Side-chain replacements in a nanobody directed at a halobacterial HTH iclR-type domain-containing protein

A surface that mixes acidic side chains with exposed hydrophobic ones poses two problems at once: a binder must cover the nonpolar groups closely, yet leave the neighbouring carboxylates and backbone groups with water or a hydrogen-bonding partner. The site considered here, on an HTH iclR-type domain-containing protein from Halobacteria, is such a surface. All structures and outcomes below are computed predictions, and no binding was measured.

Target sequence: MYRRVDWMKAADQAILQLLGPPKSLELTPSNIARNTGLSRGYTSSRLSVLVDQGLVEVDEEEGSHPFYSVSDLGKGVLDGEISPQDLM

Starting nanobody: EVQLLESGGGEVQPGGSLRLSCAASGFTLGDYRISWYRQAPGKQREWVSVILPSGRTYYAESVKGRFTISRDNAKNTLYLQMSSLRAEDTAVYYCARLEVPGGGRVTFSWGQGTLVTVKP

Backbone model:
């Protein structure tokens, strides 16, 4: 890879890989932090960015914990189908 | 100056169709990834769809199969064709160009939004 997505952090890649295929998990921020080795606060911060970028979706009902999953766009990033230029 | 102007919102019955437009000025729309977002009263802003410079399109699971994003580069205009509309699609819809300034912050260039109301 000659050029990287300049806004993406290594944590973002780890989160996407955790949530994505083949397992395709739906996890809370605490679950994600625990399984990526990231702090809870940093995990929440990166999840907010990934949601705004359309790479991760959040499902939250009133009074329940939010669950996060990878979007189809996020799967495209993991599969290498999306060029860095497309995300910049 | 970058400007985005949404239009085409209105009231529609369940199962109906509506086409939203987003006229862009100050930049070439086809050079950027452009997204639709929506925000219902009392809810967080939700990503709906994106079209990439390559022309590839992606959709949130909640709208997949019902909504189609497209663009007309000659008119510098983005579209969202909505069909099989449901009450939960009621929201203000925004088109947005994502901006990532130095330092890792994410900001957006937003339009004013256009209201879609799906009547009971």
């Amino acid at each position: 890879m000659y050029r990287r997505v300049d806004w993406m952090k290594a944590a973002d890649q780890a989160i996407l890989q955790l949530l994505g295929p083949p397992k395709s998990l739906e996890l809370t921020p605490s679950n994600i932090a625990r399984n990526t080795g990231l702090s809870r606060g940093y995990t929440s911060s990166r999840l907010s960015v990934l949601v705004d970028q359309g790479l991760v979706e959040v499902d939250e009902e009133e009074g329940s914990h939010p669950f996060y999953s990878v979007s189809d766009l996020g799967k495209g990033v993991l599969d290498g189908e999306i060029s860095p230029q497309d995300l910049m | 100056e970058v400007q985005l102007l949404e239009s085409g919102g209105g009231e529609v019955q369940p199962g109906g169709s509506l086409r939203l437009s987003c006229a862009a000025s100050g930049f070439t729309l086809g050079d950027y990834r452009i997204s639709w977002y929506r925000q219902a009263p009392g809810k967080q802003r939700e990503w709906v769809s994106v079209i990439l410079p390559s022309g590839r399109t992606y959709y949130a699971e909640s709208v997949k199969g019902r909504f189609t994003i497209s663009r007309d580069n000659a008119k510098n205009t983005l579209y969202l064709q909505m069909s099989s509309l449901r009450a939960e699609d009621t929201a203000v819809y925004y088109c947005a160009r994502l901006e990532v300034p130095g330092g890792g912050r994410v900001t957006f260039s937003w339009g004013q939004g256009t209201l879609v109301t799906v009547k009971p």

In the starting model, binder R33 in CDR1 hydrogen-bonds to target Q53 and to the backbone of target L87, while also resting against that leucine. In CDR2, binder V50, L52 and Y58 cover target L73 and I82, and binder R56 forms a salt bridge with target E81. The nanobody's CDR3 meets target W7, D52 and Q53. Each mutant is made from, and compared with, the current lead, which is initially this design.

(1) R33Y with Y58V ranks far lower. The mutant cannot be placed reliably on the target, so its contacts are unknown. It gives up both the arginine that bonds to target Q53 and L87 and the ring that covers target D72, L73 and I82, and either loss could be responsible.

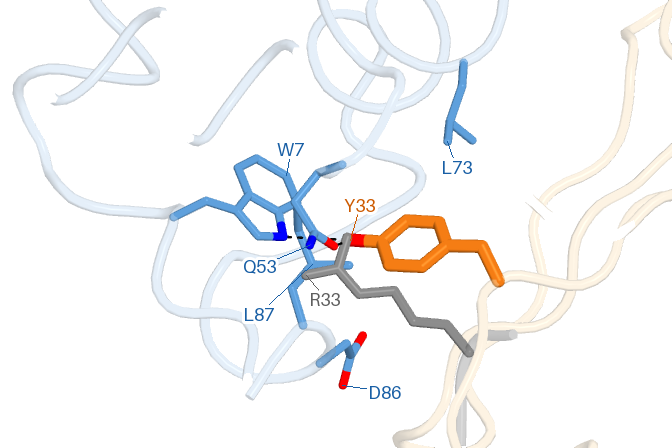
R33Y is shown with the old side chain in gray, the new one in orange, and target W7, Q53, L73, D86 and L87 in blue. Dashes in these pictures mark polar contacts in a single prediction; the text follows the consensus of the predictions, so the two can differ.

(2) V106M is predicted to be neutral and is not retained. This CDR3 valine only grazes target Q53, and methionine finds no lasting contact, so little appears to be gained or lost.

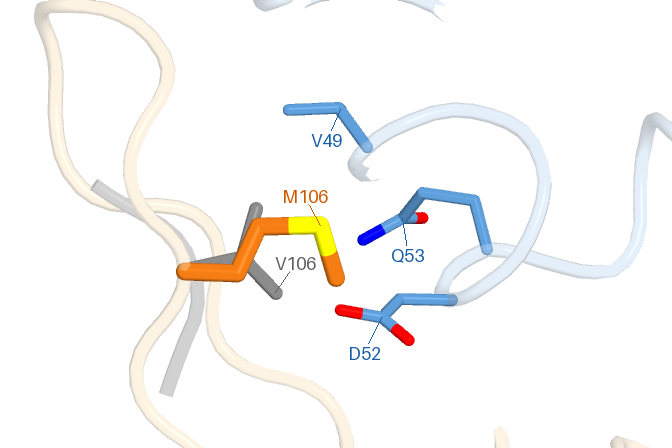
V106M is shown beside target V49, D52 and Q53.

(3) V50M is predicted to diminish binding. The valine lies against target L73, whereas the mutant has no well-defined binding geometry. A longer side chain may crowd a space that valine already fills.

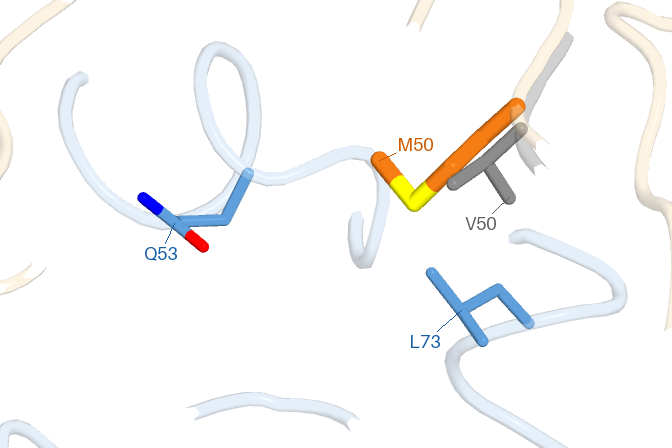
V50M is shown with target Q53 and L73.

(4) L52I with Y58P is predicted to be strongly deleterious. Binder L52 normally contacts target I82 and D86, and no dependable complex emerges for the mutant. Isoleucine shifts the side-chain branch, while proline removes an aromatic ring and may distort the backbone; their effects cannot be separated.

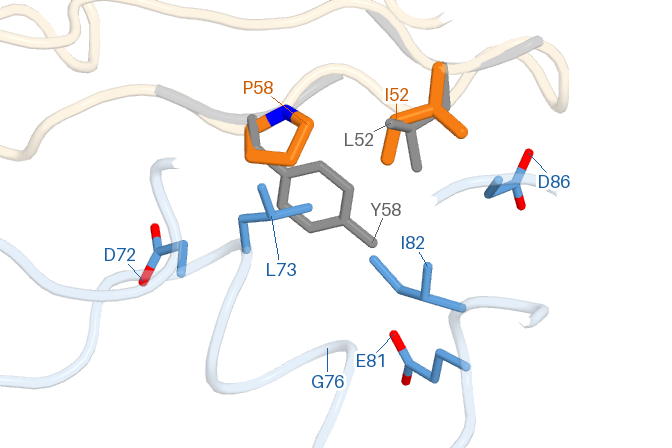
Y58P and L52I are superimposed on the earlier pose, near target D72, L73, I82 and D86.

(5) The mutant carrying R33L and S54N is predicted to bind far more weakly, and its placement is uncertain. Leucine cannot reproduce the side-chain hydrogen bonds of arginine. Binder S54 bonds to target D86 through its backbone, which asparagine could in principle also do, but both replacements remain suspect.

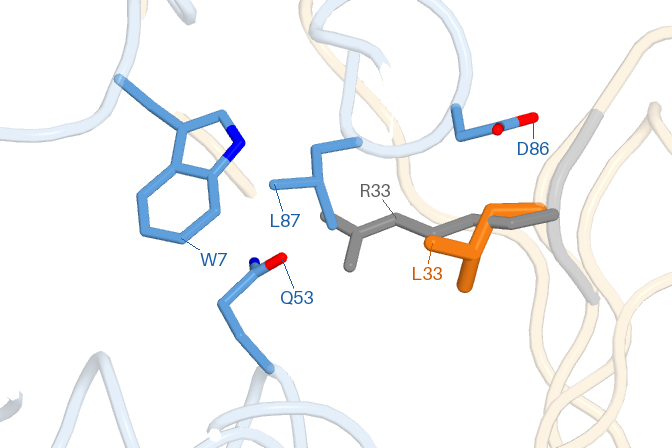
R33L is overlaid on the earlier pose, with target W7, Q53, D86 and L87.

(6) Y58W alone ranks far lower. Although tryptophan is also aromatic, the model finds no convincing arrangement for it. The larger indole may not fit where tyrosine lies across target D72, L73 and I82.

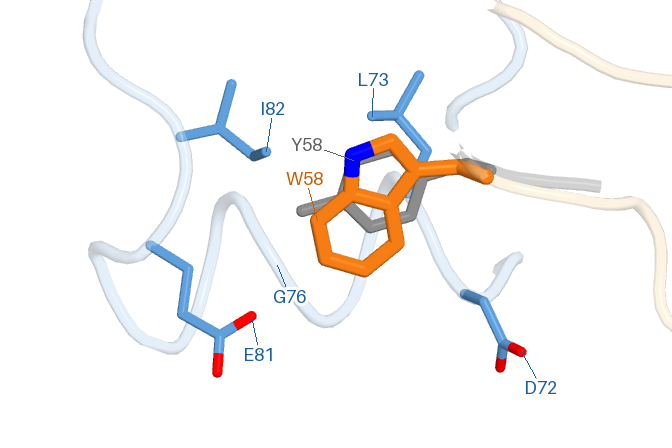
Y58W is shown among target D72, L73, G76, E81 and I82.

(7) Y58L is predicted to diminish binding sharply, again leaving the complex unresolved. Leucine is hydrophobic but lacks the flat ring and hydroxyl of tyrosine. Together with the tryptophan result, this suggests that the patch requires a particular shape as well as nonpolar surface.

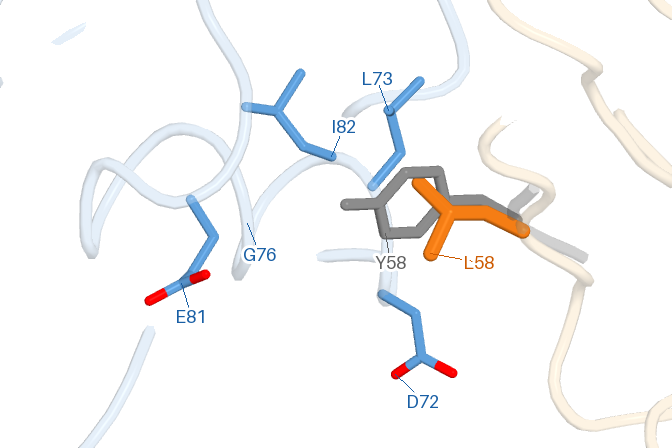
Y58L is shown among target D72, L73, G76, E81 and I82.

(8) V100W is predicted to be deleterious. This CDR3 valine rests on target W7. Two indoles might be expected to stack, but no reliable complex is obtained, perhaps because the loop cannot accommodate the added bulk.

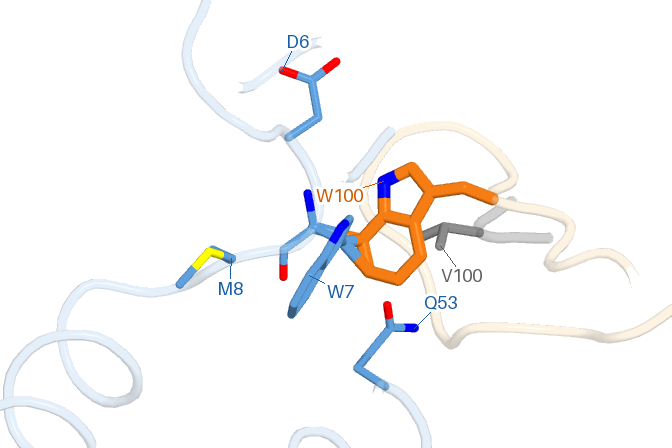
V100W is shown with target D6, W7, M8 and Q53.

(9) Combining R33Y with V50K gives a mutant that ranks far lower and has no settled orientation. Besides removing the arginine, it puts a charge at the position facing target L73, where shedding water would probably be costly.

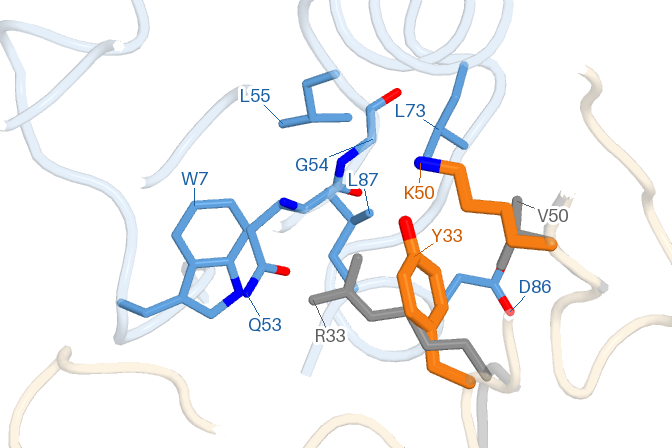
R33Y and V50K are superimposed on the earlier pose, near target Q53, G54, L73 and L87.

(10) R33F with F108N is predicted to weaken binding greatly. Phenylalanine has no side-chain donor for target Q53 or L87, and asparagine removes the CDR3 ring that lies against target D52. With no trustworthy structure, the loss cannot be apportioned.

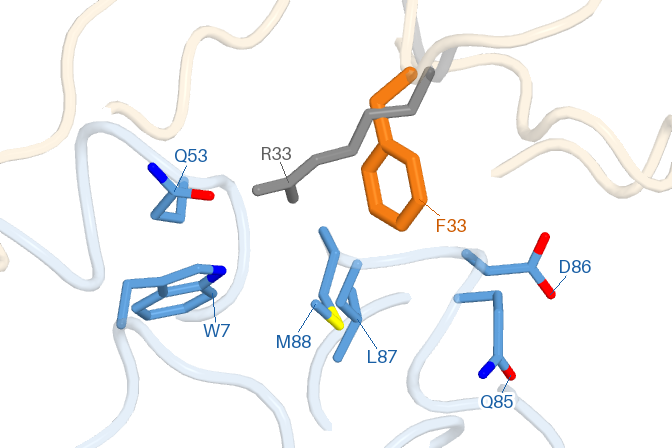
R33F is overlaid on the earlier pose, with target W7, Q53, D86, L87 and M88.

(11) L98A ranks higher and becomes the current lead. The CDR3 leucine presses on target Q53, whereas alanine only brushes target M88, and binder F108 loosens its contact with target D52. These losses do not explain the gain, although a smaller residue may relieve crowding.

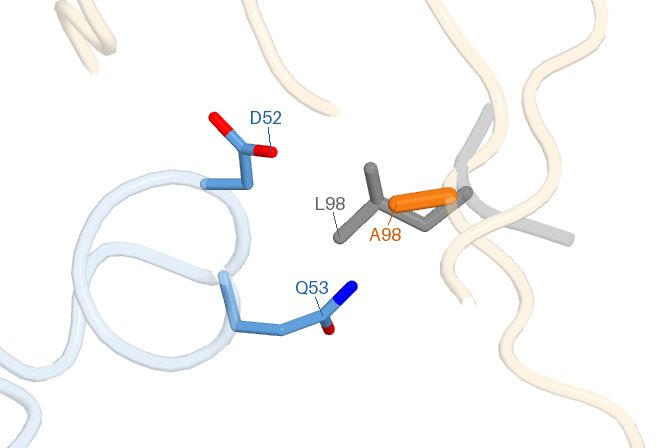
L98A is shown beside target D52 and Q53.

(12) R56S with F108H is predicted to bind more weakly. Serine loses the salt bridge to target E81, while histidine touches target D52 as lightly as phenylalanine does. The missing charge pair is the more plausible cause, though it is not tested alone.

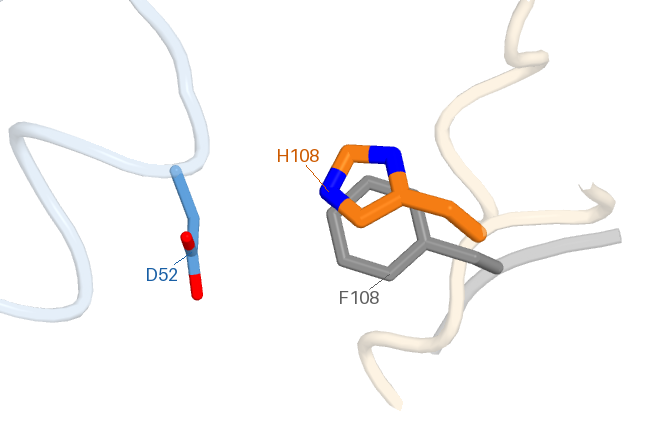
F108H is shown beside target D52.

(13) R33I is predicted to be strongly deleterious and leaves the nanobody without a definite position on the target. Here the arginine is replaced on its own, which suggests that its reach and its hydrogen bonds to target Q53 and L87 help anchor the interface.

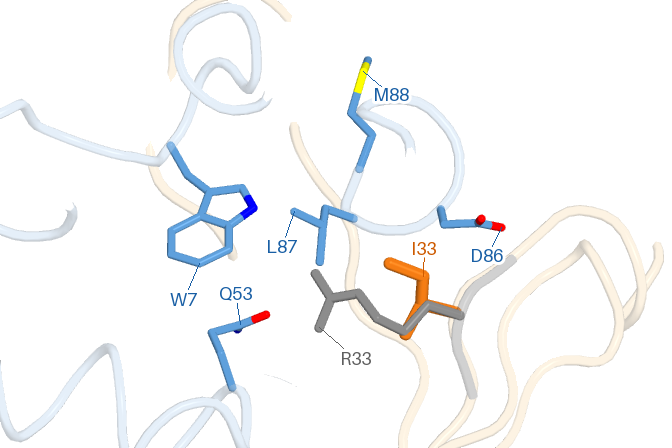
R33I is superimposed on the earlier pose, near target W7, Q53, D86, L87 and M88.

(14) V100Q with G103R leaves the ranking about the same and is not carried forward. A glancing contact between binder V100 and target D6 disappears, and the new CDR3 arginine just reaches target K9. Binder R45, in the framework, gains a salt bridge to target D52, so an extra charge pair need not bring a net benefit.

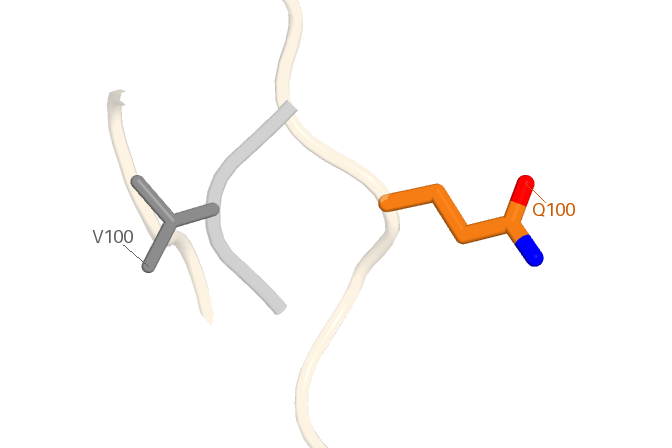
V100Q is shown with the old binder laid onto the new pose and no target residue close enough to draw.

(15) V106P is predicted to boost binding and joins L98A in the current lead. Where valine only skims target Q53, proline sits against both Q53 and W7 of the target. Its compact ring suits an aromatic neighbour and may also steady CDR3, a constraint that the neutral methionine replacement would not supply.

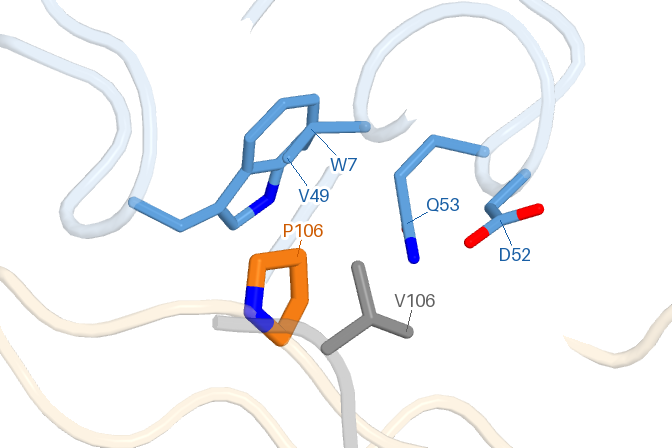
V106P is shown with target W7, V49, D52 and Q53.

(16) Y58F with G103L ranks lower. Phenylalanine keeps the contacts with target D72, L73 and I82, and leucine merely grazes target K9. Binder G104 gains a backbone hydrogen bond to target R46, but binder W47 and V50 both lose their packing against target L73. Either the missing hydroxyl or the altered loop could shift the fit.

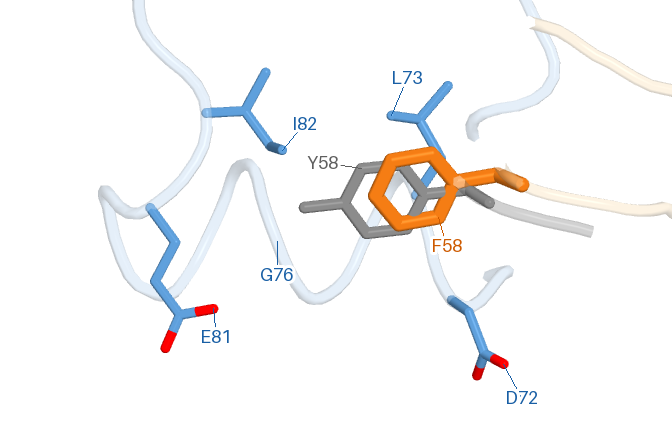
Y58F is shown among target D72, L73, G76, E81 and I82.

(17) R33M is predicted to bind far more weakly, and no clear complex results. Methionine is long and flexible like arginine but has no guanidinium group. Nonpolar contact with target L87 therefore seems insufficient without the charge and hydrogen bonds.

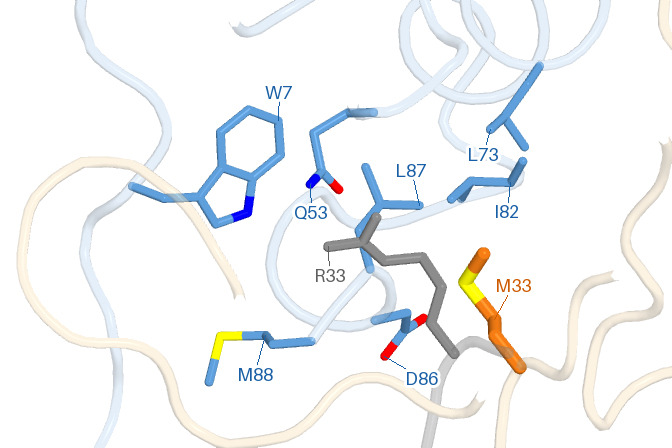
R33M is shown near target W7, Q53, D86 and L87.

(18) R105E with T107G is predicted to be beneficial, and both CDR3 replacements are kept. Binder R105 hydrogen-bonds to target S48, lies on target V49 and pairs with target D52; glutamate exchanges these for a salt bridge to target R46. Glycine lightly touches target Q53, where threonine has no persistent contact. The gain may reflect the new charge pairing, greater backbone freedom, or both.

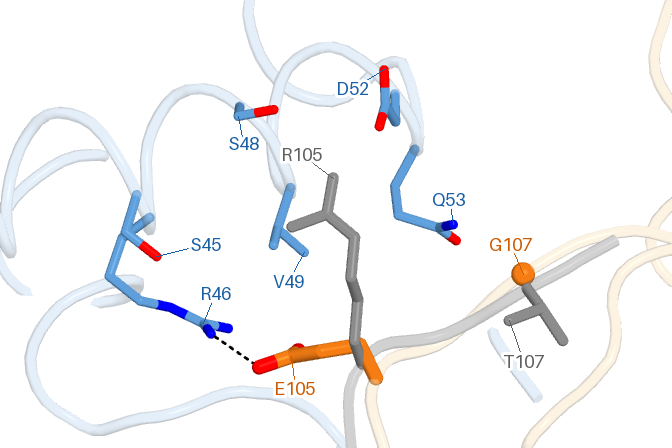
R105E and T107G are shown with target R46, S48, V49, D52 and Q53.

(19) I34V with G102P is predicted to bind more tightly and becomes the current lead. Neither position, in CDR1 and CDR3 respectively, holds a contact with the target before or after, so contacts do not explain the result. Altered internal packing or a stiffer loop is possible.

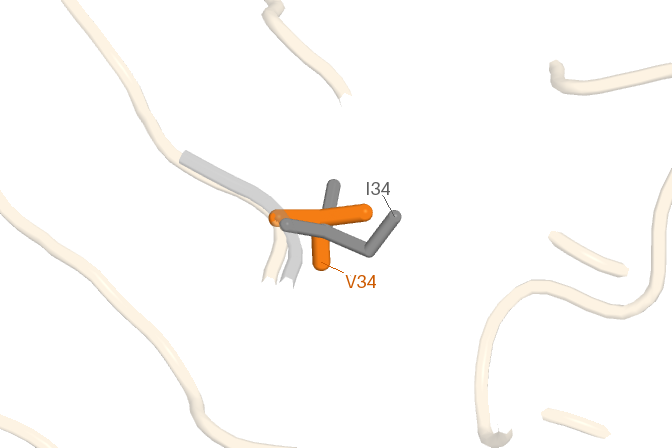
I34V is shown with no target residue close enough to draw.

The best design carries I34V, L98A, G102P, R105E, V106P and T107G. It ranks far higher than the starting nanobody, and its interface is predicted with confidence.

Final sequence: EVQLLESGGGEVQPGGSLRLSCAASGFTLGDYRVSWYRQAPGKQREWVSVILPSGRTYYAESVKGRFTISRDNAKNTLYLQMSSLRAEDTAVYYCARAEVPPGGEPGFSWGQGTLVTVKP

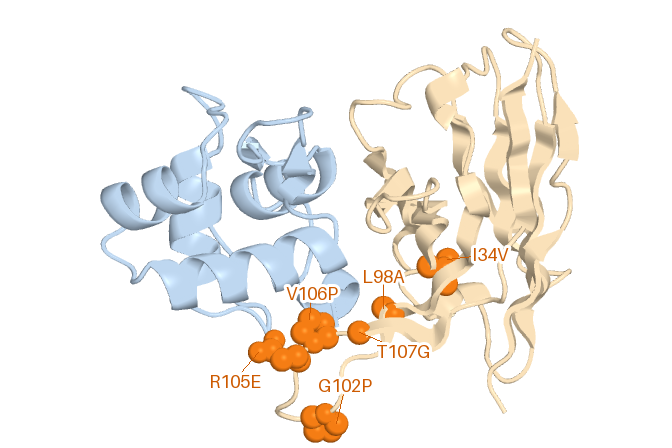
The whole final complex is shown with the target in pale blue, the binder in pale orange, and side chains that differ from the start as orange spheres.

For this target, the predictions favor a binder that keeps arginine at position 33, bonding to target Q53 and L87, and tyrosine at 58, covering target L73 and I82 and, in the final model, hydrogen-bonding to target E81. They also favor a compact valine at 50 against target L73 and, less certainly, arginine at 56 opposite target E81. In CDR3 they prefer alanine at 98 and proline at 106, which in the final model meets target W7, V49 and Q53. Binder E105, facing target R46, is supported only together with G107, as V34 is only together with P102. The changes to avoid are hydrophobic substitutes for binder R33, leucine or tryptophan at 58, a longer side chain at 50, and tryptophan at 100.